# Side-chain replacements in a nanobody against a Fructobacillus DUF2969 protein

The site on this DUF2969 domain-containing protein from Fructobacillus poses a mixed chemical problem. A strand edge offers backbone hydrogen bonds, while the neighbouring helix presents leucines beside acidic side chains. A binder has to cover the greasy surface without stranding polar groups that would otherwise be hydrated. Every structure and binding outcome here comes from a model, and none has been measured.

Target sequence: MSKKNQSFAVSLKKEGDLVKVFVDEREIGQIEENQGTFAGTLGKQVVIASAQSEDEALQAMLASYNLYY

Starting nanobody: QVQLVESGGGSVQAGGSLRLSCAASGTTSSIYLMGWFRQAPGKEREGVAALNVESGIKYYADSVKGRFTVSLDNAKNTVYLQMNSLKPEDTALYYCAARTSSNYYSIFGKDYDYWGQGTQVTVSA

The two are predicted to dock like this:
């Protein structure tokens, strides 16, 4: 099925309204849920402003992260 | 409909390991996300690990990162949770859950569509 062999191990830490996102123990960004939509930020840059799910926001963040590393 | 059956729980000393299994049956091709949750006495159920079946991305709660590994055997429709370096605070009833609907909001939200009955893990000091 998937031809992408990028096996991300993502850790999530919920802190209030934010979910901090870690890859390989490094904090790469965060997700903020606001009334059913999710904004994903990589560092200080918003990667997706209005995802329909946390997973969508995470996938957008990971795609951007993979491009720059 | 999807049915989930956990197995592999038991008692172990701190520092030990256990592997949990979650066998899925029914309309398993509709499963999008498989998750492991746990609930200790007097505490709320919390997410532990999850795996997106399509992308292969694995998610972990901060409290178990580096110690637990989730994996999937698609041929057997079985999800595993390998638990290493177990601590007494890992003692809980562990549940497998599956998500097939579009109405979820978070990876470790409690609105998964299907749940197993749980398997007990007890870690003694």
């Amino acid at each position: 099925m998937s031809k992408k062999n990028q096996s991300f191990a993502v850790s999530l830490k919920k802190e209030g309204d934010l979910v901090k996102v870690f890859v390989d123990e490094r904090e790469i960004g965060q997700i903020e849920e606001n009334q059913g939509t999710f904004a994903g930020t990589l560092g200080k840059q918003v990667v997706i402003a209005s995802a329909q799910s946390e997973d969508e926001a995470l996938q957008a963040m990971l795609a951007s992260y993979n491009l720059y590393y | 409909q999807v049915q989930l059956v956990e197995s592999g729980g038991g008692s172990v000393q701190a520092g030990g390991s256990l592997r949990l299994s979650c066998a899925a049956s029914g309309t398993t091709s509709s499963i999008y996300l498989m998750g492991w949750f746990r609930q200790a006495p007097g505490k709320e159920r919390e997410g532990v690990a999850a795996l997106n079946v399509e992308s292969g991305i694995k998610y972990y709660a901060d409290s178990v990162k580096g110690r637990f590994t989730v994996s999937l055997d698609n041929a057997k429709n079985t999800v595993y949770l390998q638990m290493n370096s177990l601590k007494p605070e890992d003692t809980a009833l562990y549940y497998c859950a599956a998500r097939t609907s579009s109405n979820y909001y978070s990876i470790f939200g409690k609105d998964y569509d299907y749940w197993g009955q749980g398997t007990q893990v007890t870690v003694s000091a």

Numbering is sequential along each chain and follows no antibody scheme.

At the start, binder Lys58, Tyr60 and Asp62 pair their backbones with the target strand at Phe8, Val10 and Leu12. Binder Tyr32, Asn52 and Tyr59 hydrogen-bond to target Asp55, and CDR3 lies against target Leu12 and the helix around Glu54. Each step is compared with the parent, the best design so far, and its replacements carry forward only if it becomes the new parent.

## Step 1: Y59V and I107V

This pair is predicted to be damaging. In the parent, CDR2 Tyr59 covers target Val10 and Leu58 and hydrogen-bonds to Asp55, while CDR3 Ile107 rests against target Leu12, Glu54, Asp55 and Leu58. The variant cannot be placed reliably. Valine shortens both side chains and removes the hydroxyl, which probably leaves the site underfilled.

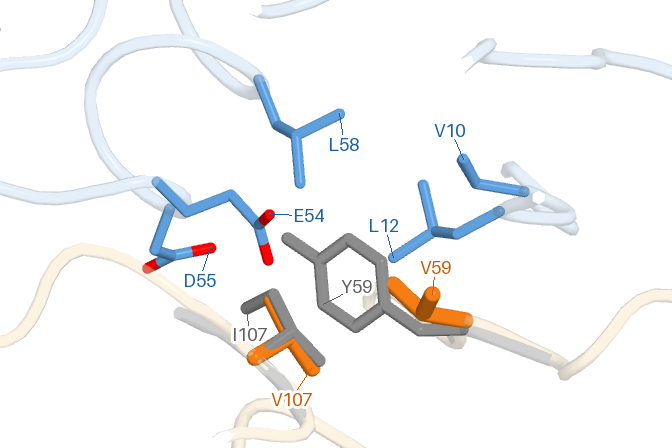
Y59V and I107V overlaid on the parent's pose near target Val10, Leu12, Asp55 and Leu58, with old side chains gray, new ones orange and target residues blue. Dashes in these pictures mark polar contacts in a single prediction; the text goes by what most predictions agree on, which may be fewer bonds.

## Step 2: Y104W and F108S

Computed binding goes down with these CDR3 replacements. Binder Tyr104 only grazes target Gln52 and Ser53, whereas Phe108 lies against target Leu12. No dependable binding mode emerges. Serine gives up hydrophobic cover and tryptophan adds bulk, and either could be responsible.

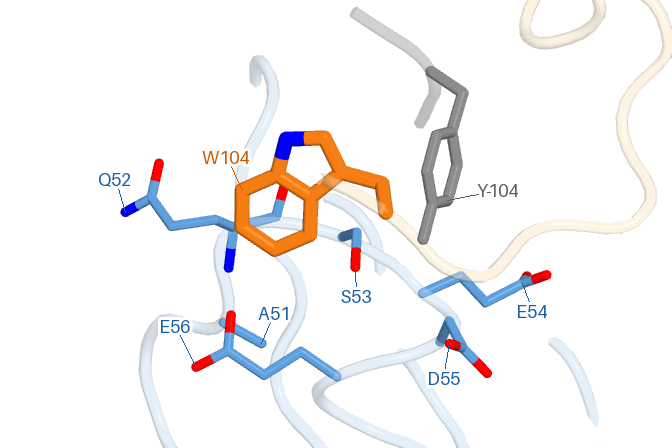
Y104W overlaid on the parent's pose near target Gln52, Ser53 and Glu54.

## Step 3: S55N and Y105R

The variant comes out behind in the prediction. Binder Ser55, in CDR2, has no lasting contact, and CDR3 Tyr105 shares a backbone hydrogen bond with target Glu54. Arginine could make that bond too, so the parent's contacts do not explain why the new pose is uncertain.

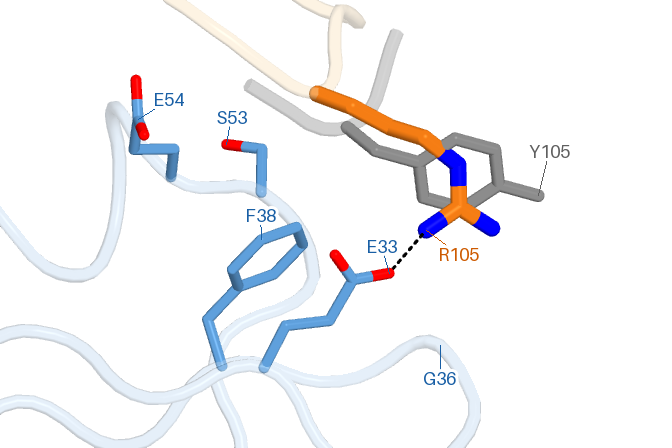
Y105R near target Glu33, Phe38, Ser53 and Glu54.

## Step 4: L33A and S106G

Together these are predicted to be harmful, and the complex is poorly defined. CDR1 Leu33 has no regular target contact, while CDR3 Ser106 sits against target Glu54. Glycine may loosen the loop, or alanine may weaken the nanobody's internal packing.

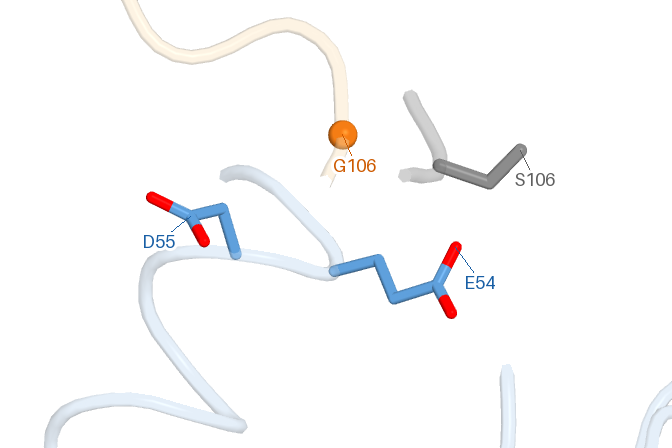
S106G beside target Glu54 and Asp55.

## Step 5: E54I and Y104N

The pair is predicted to be tolerated, about level with the parent, which stays. Binder position 54, in CDR2, makes no persistent contact as either residue. Asn104 trades tyrosine's glancing touch for a hydrogen bond to the backbone of target Gly36. Binder Ile57 also gains contact with target Gln59, but binder Tyr32 loses its bond to target Asp55, so gains and losses may cancel.

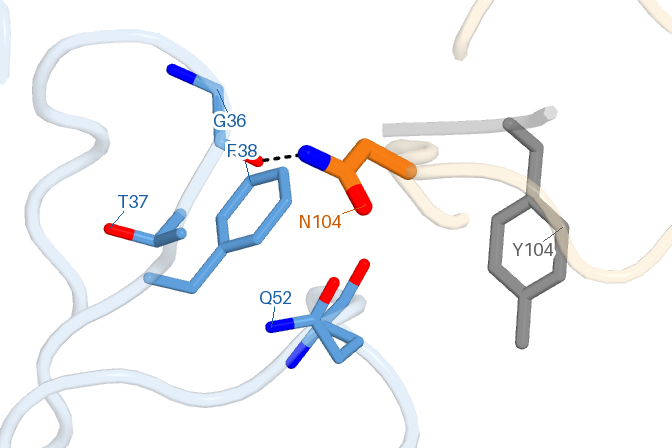
Y104N near target Gly36, Thr37 and Gln52, with the old binder overlaid on the new pose.

## Step 6: Y59F and Y105L

This variant is inferior by the score and has no trustworthy pose. Phenylalanine keeps the ring that covers target Val10 and Leu58 but cannot hydrogen-bond to target Asp55. That suggests the hydroxyl matters, although the simultaneous loss of the binder's Tyr105 ring prevents a firm conclusion.

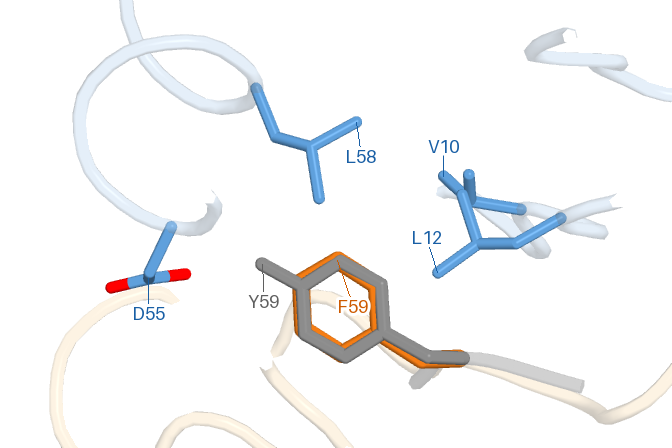
Y59F among target Val10, Leu12, Asp55 and Leu58.

## Step 7: S55D and I107L

Computed binding falls, and the model cannot settle on a placement. Aspartate brings negative charge to a non-contacting binder position near an acidic target surface. Leucine matches Ile107 in size but branches differently, so it may fit less well between target Leu12 and Leu58.

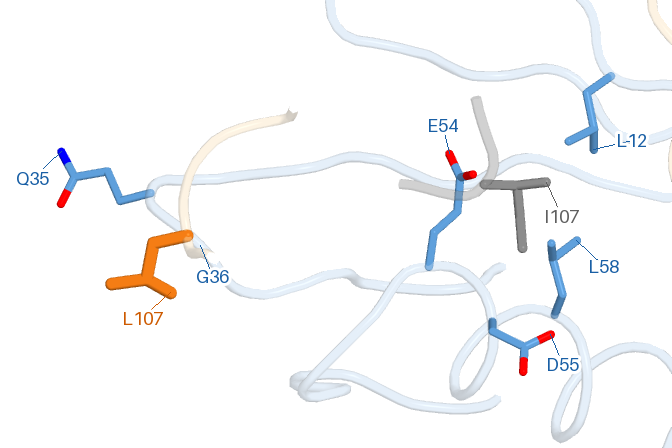
I107L overlaid on the parent's pose near target Leu12, Glu54, Asp55 and Leu58.

## Step 8: Y104F and I107L

The prediction puts this pair behind the parent, again without a clear binding mode. Binder position 104 loses only a hydroxyl at a marginal contact with target Gln52 and Ser53. Since I107L has now lost ground with different partners, isoleucine's shape may matter, though leucine is never tested alone.

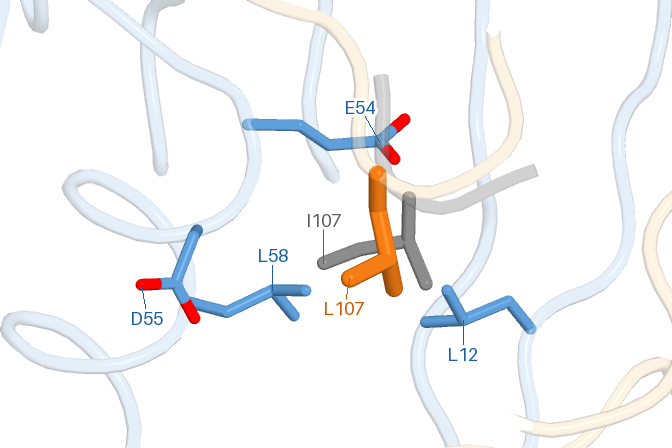
I107L among target Leu12, Glu54, Asp55 and Leu58.

## Step 9: S55V and I107N

These replacements are predicted to be damaging. Binder Ser55 has no stable contact to lose, but Asn107 would put a polar amide where isoleucine meets target Leu12 and Leu58. The cost of dehydrating that amide could explain why no convincing pose appears.

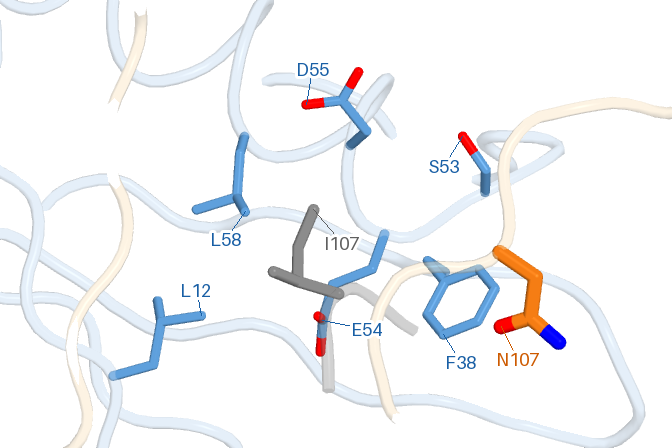
I107N overlaid on the parent's pose near target Leu12, Glu54 and Leu58.

## Step 10: Y59R and Y104F

By the score, the result is inferior. Arg59 could in principle pair with target Asp55, but it replaces a flat ring over target Val10 and Leu58 with a flexible, charged chain. Phe104 alters only a light contact, yet may share the blame. The variant's position on the target is unresolved.

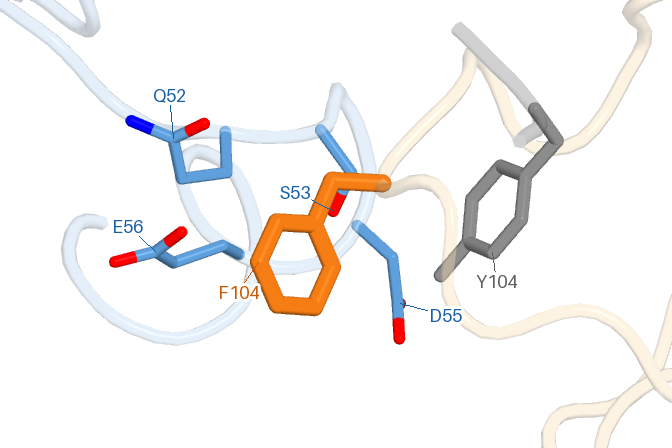
Y104F overlaid on the parent's pose near target Gln52 and Ser53.

## Step 11: K58V and I107K

The combination is predicted to be harmful and docks unreliably. CDR2 Lys58 binds target Phe8 and Val10 through its backbone, which valine could also do. Lys107 is the likelier problem: despite the nearby acids, it brings charge to a spot bordered by target Leu12 and Leu58.

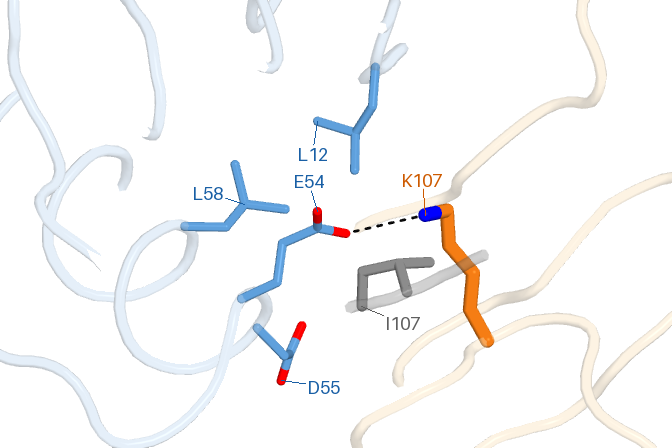
I107K among target Leu12, Glu54, Asp55 and Leu58.

## Step 12: G56H and Y104N

Computed binding goes up, and this variant becomes the parent. In CDR2, His56 brushes target Ser7 and Phe8, where glycine had no steady contact. Asn104 now makes a backbone-to-backbone hydrogen bond with target Gln52, and binder Ile57 gains contact with target Gln59. A smaller residue at 104 may let CDR3 settle closer. However, Y104N gave no net gain alongside E54I, so neither replacement can take sole credit.

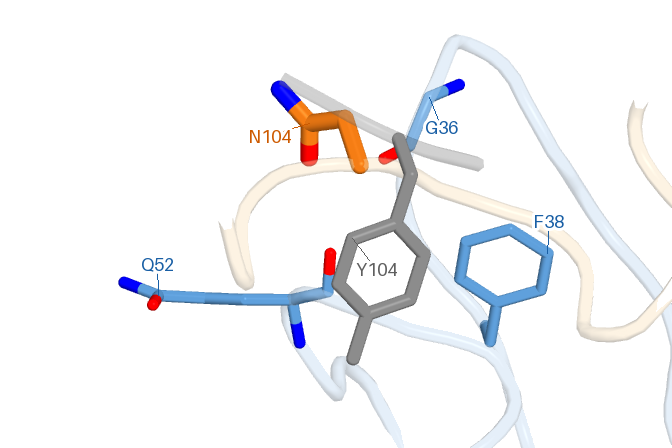
Y104N near target Gly36, Phe38 and Gln52, with the old binder overlaid on the new pose.

## Step 13: Y32F and S106R

This pair is predicted to be advantageous and carries forward. In the parent, binder Ser106 only skims target Glu33, Phe38 and Glu54. Arginine lies against them and forms salt bridges with the glutamates, a natural use of its long chain and positive tip. Binder Asn104 also gains a hydrogen bond to the target Gly36 backbone.

CDR1 Tyr32, by now only lightly touching target Asp55 and Gln59, loses regular contact as phenylalanine. The salt bridges are the likelier source of the gain, although the replacements are not separated.

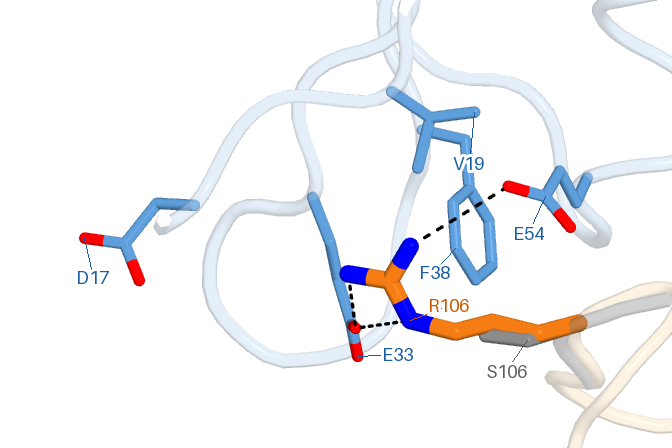
S106R near target Glu33, Phe38 and Glu54.

## Step 14: S55L and R106L

Computed binding drops sharply, and no reliable pose remains. Leu106 cannot reproduce arginine's salt bridges to target Glu33 and Glu54, which supports a role for charge here. Leu55 also adds bulk where the binder's serine just brushes target Gln59.

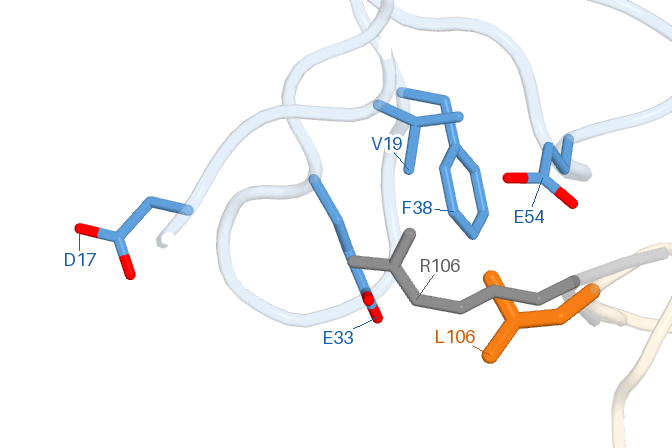
R106L near target Glu33, Phe38 and Glu54.

## Step 15: N52D and Y59H

The variant comes out far behind in the prediction, with its placement uncertain. CDR2 Asn52 and Tyr59 both hydrogen-bond to target Asp55. Aspartate swaps a hydrogen-bond donor for a charge that should repel that acid. Histidine is shorter and more polar than tyrosine, and probably covers target Val10, Leu12 and Leu58 less well.

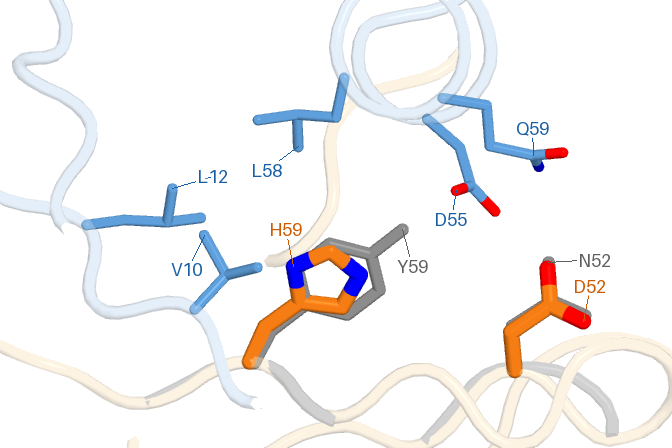
N52D and Y59H overlaid on the parent's pose near target Val10, Leu12, Asp55 and Leu58.

## Step 16: R106G and I107S

These are predicted to be severely damaging. Glycine removes the side chain that pairs with target Glu33 and Glu54, and serine removes most of the bulk against target Leu12 and Leu58. The model finds no credible complex, plausibly because CDR3 loses its charged and hydrophobic anchors together.

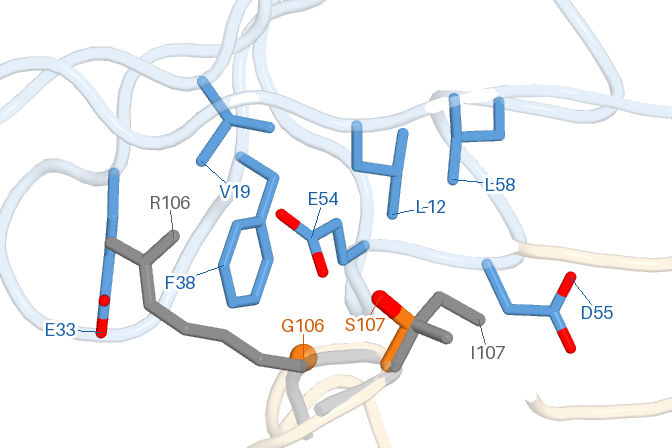
R106G and I107S overlaid on the parent's pose near target Leu12, Glu33, Glu54 and Leu58.

## Step 17: I57Y and Y59L

By the score, this CDR2 pair is far inferior. Binder Ile57 touches target Phe8, Gln59 and Leu62. Tyr57 loses Phe8, keeps the others, and reaches target Leu58 and Asp55, hydrogen-bonding to the acid. Binder Leu59 lies along target Val10, Ser11 and Leu12, giving up tyrosine's contacts with Leu58 and Asp55. Binder Arg106 also ends up near the like-charged target Lys14.

Supplying the Asp55 bond from another position apparently does not compensate, perhaps because neither side chain now spans strand and helix.

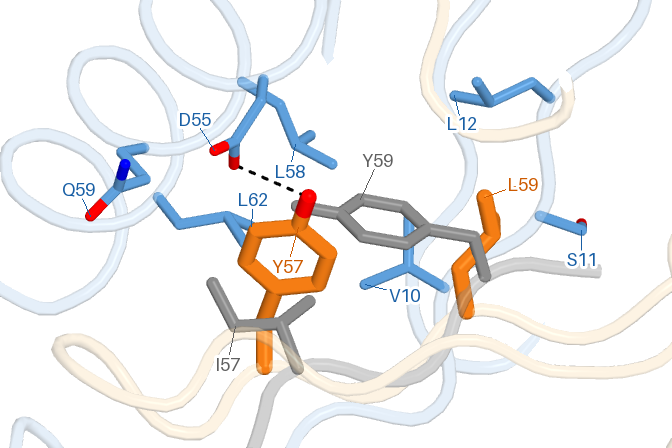
I57Y and Y59L near target Val10, Leu12, Asp55, Leu58 and Leu62.

## Step 18: K58R and N103G

The pair is predicted to be helpful and is kept. Binder Arg58 preserves the backbone bonds to target Phe8 and Val10 and adds packing against Ala9. In CDR3, Gly103 grazes target Gln52 and Ser53, where asparagine grazed only Gln52. The extra packing or greater loop freedom could contribute, but these small contact changes do not settle which.

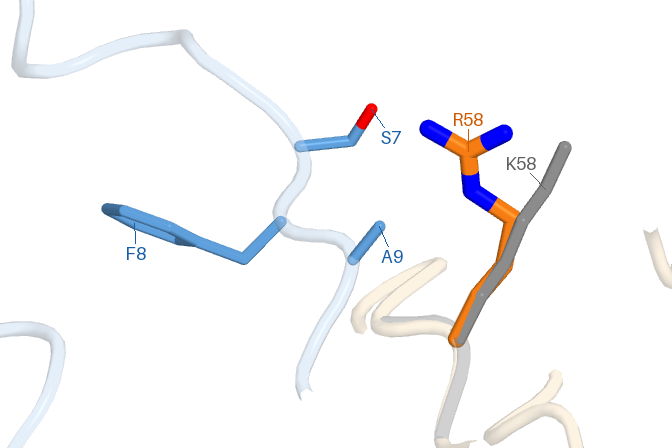
K58R beside target Ser7, Phe8 and Ala9.

## The resulting design

The best design overall carries Y32F, G56H, K58R, N103G, Y104N and S106R. Its predicted binding is far better than that of the start, with moderate confidence in the modelled interface.

Final nanobody: QVQLVESGGGSVQAGGSLRLSCAASGTTSSIFLMGWFRQAPGKEREGVAALNVESHIRYYADSVKGRFTVSLDNAKNTVYLQMNSLKPEDTALYYCAARTSSGNYRIFGKDYDYWGQGTQVTVSA

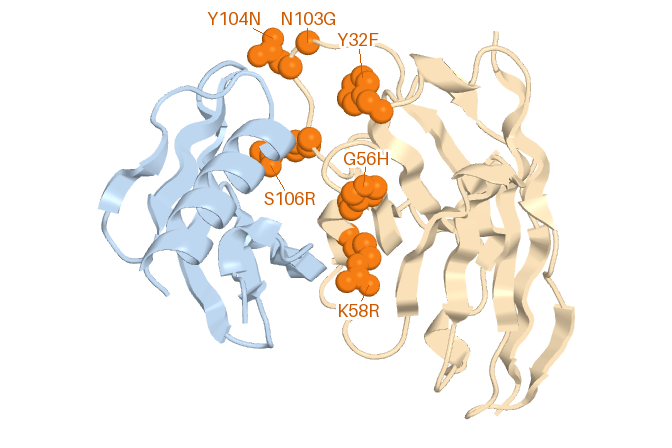
The whole final complex, with the target pale blue, the binder pale orange and side chains that differ from the start as orange spheres.

## What this target wants from a binder

The predictions favor backbone pairing from binder positions 58, 60 and 62 to the target strand at Phe8, Val10 and Leu12, with arginine at 58 adding side-chain contact. They favor hydrophobic cover across strand and helix: binder Ile57 at target Phe8 and Leu62, Ile107 between target Leu12 and Leu58, and Phe108 on target Leu12. Binder Tyr59 supplies both a ring for that surface and a hydroxyl for target Asp55.

The acids appear to need specific partners. Binder Asn52, Tyr59 and, in the final model, Tyr105 hydrogen-bond to target Asp55, while binder Arg106 pairs with target Glu33 and Glu54. A small polar residue such as asparagine at binder position 104 can engage the target backbone at Gly36 and Gln52.

Because every replacement is tested in a pair, individual preferences remain inferences. With that caveat, the predictions argue against replacing binder Tyr59 or Ile107 even conservatively, placing an acid beside target Asp55, or removing the positive charge at binder position 106.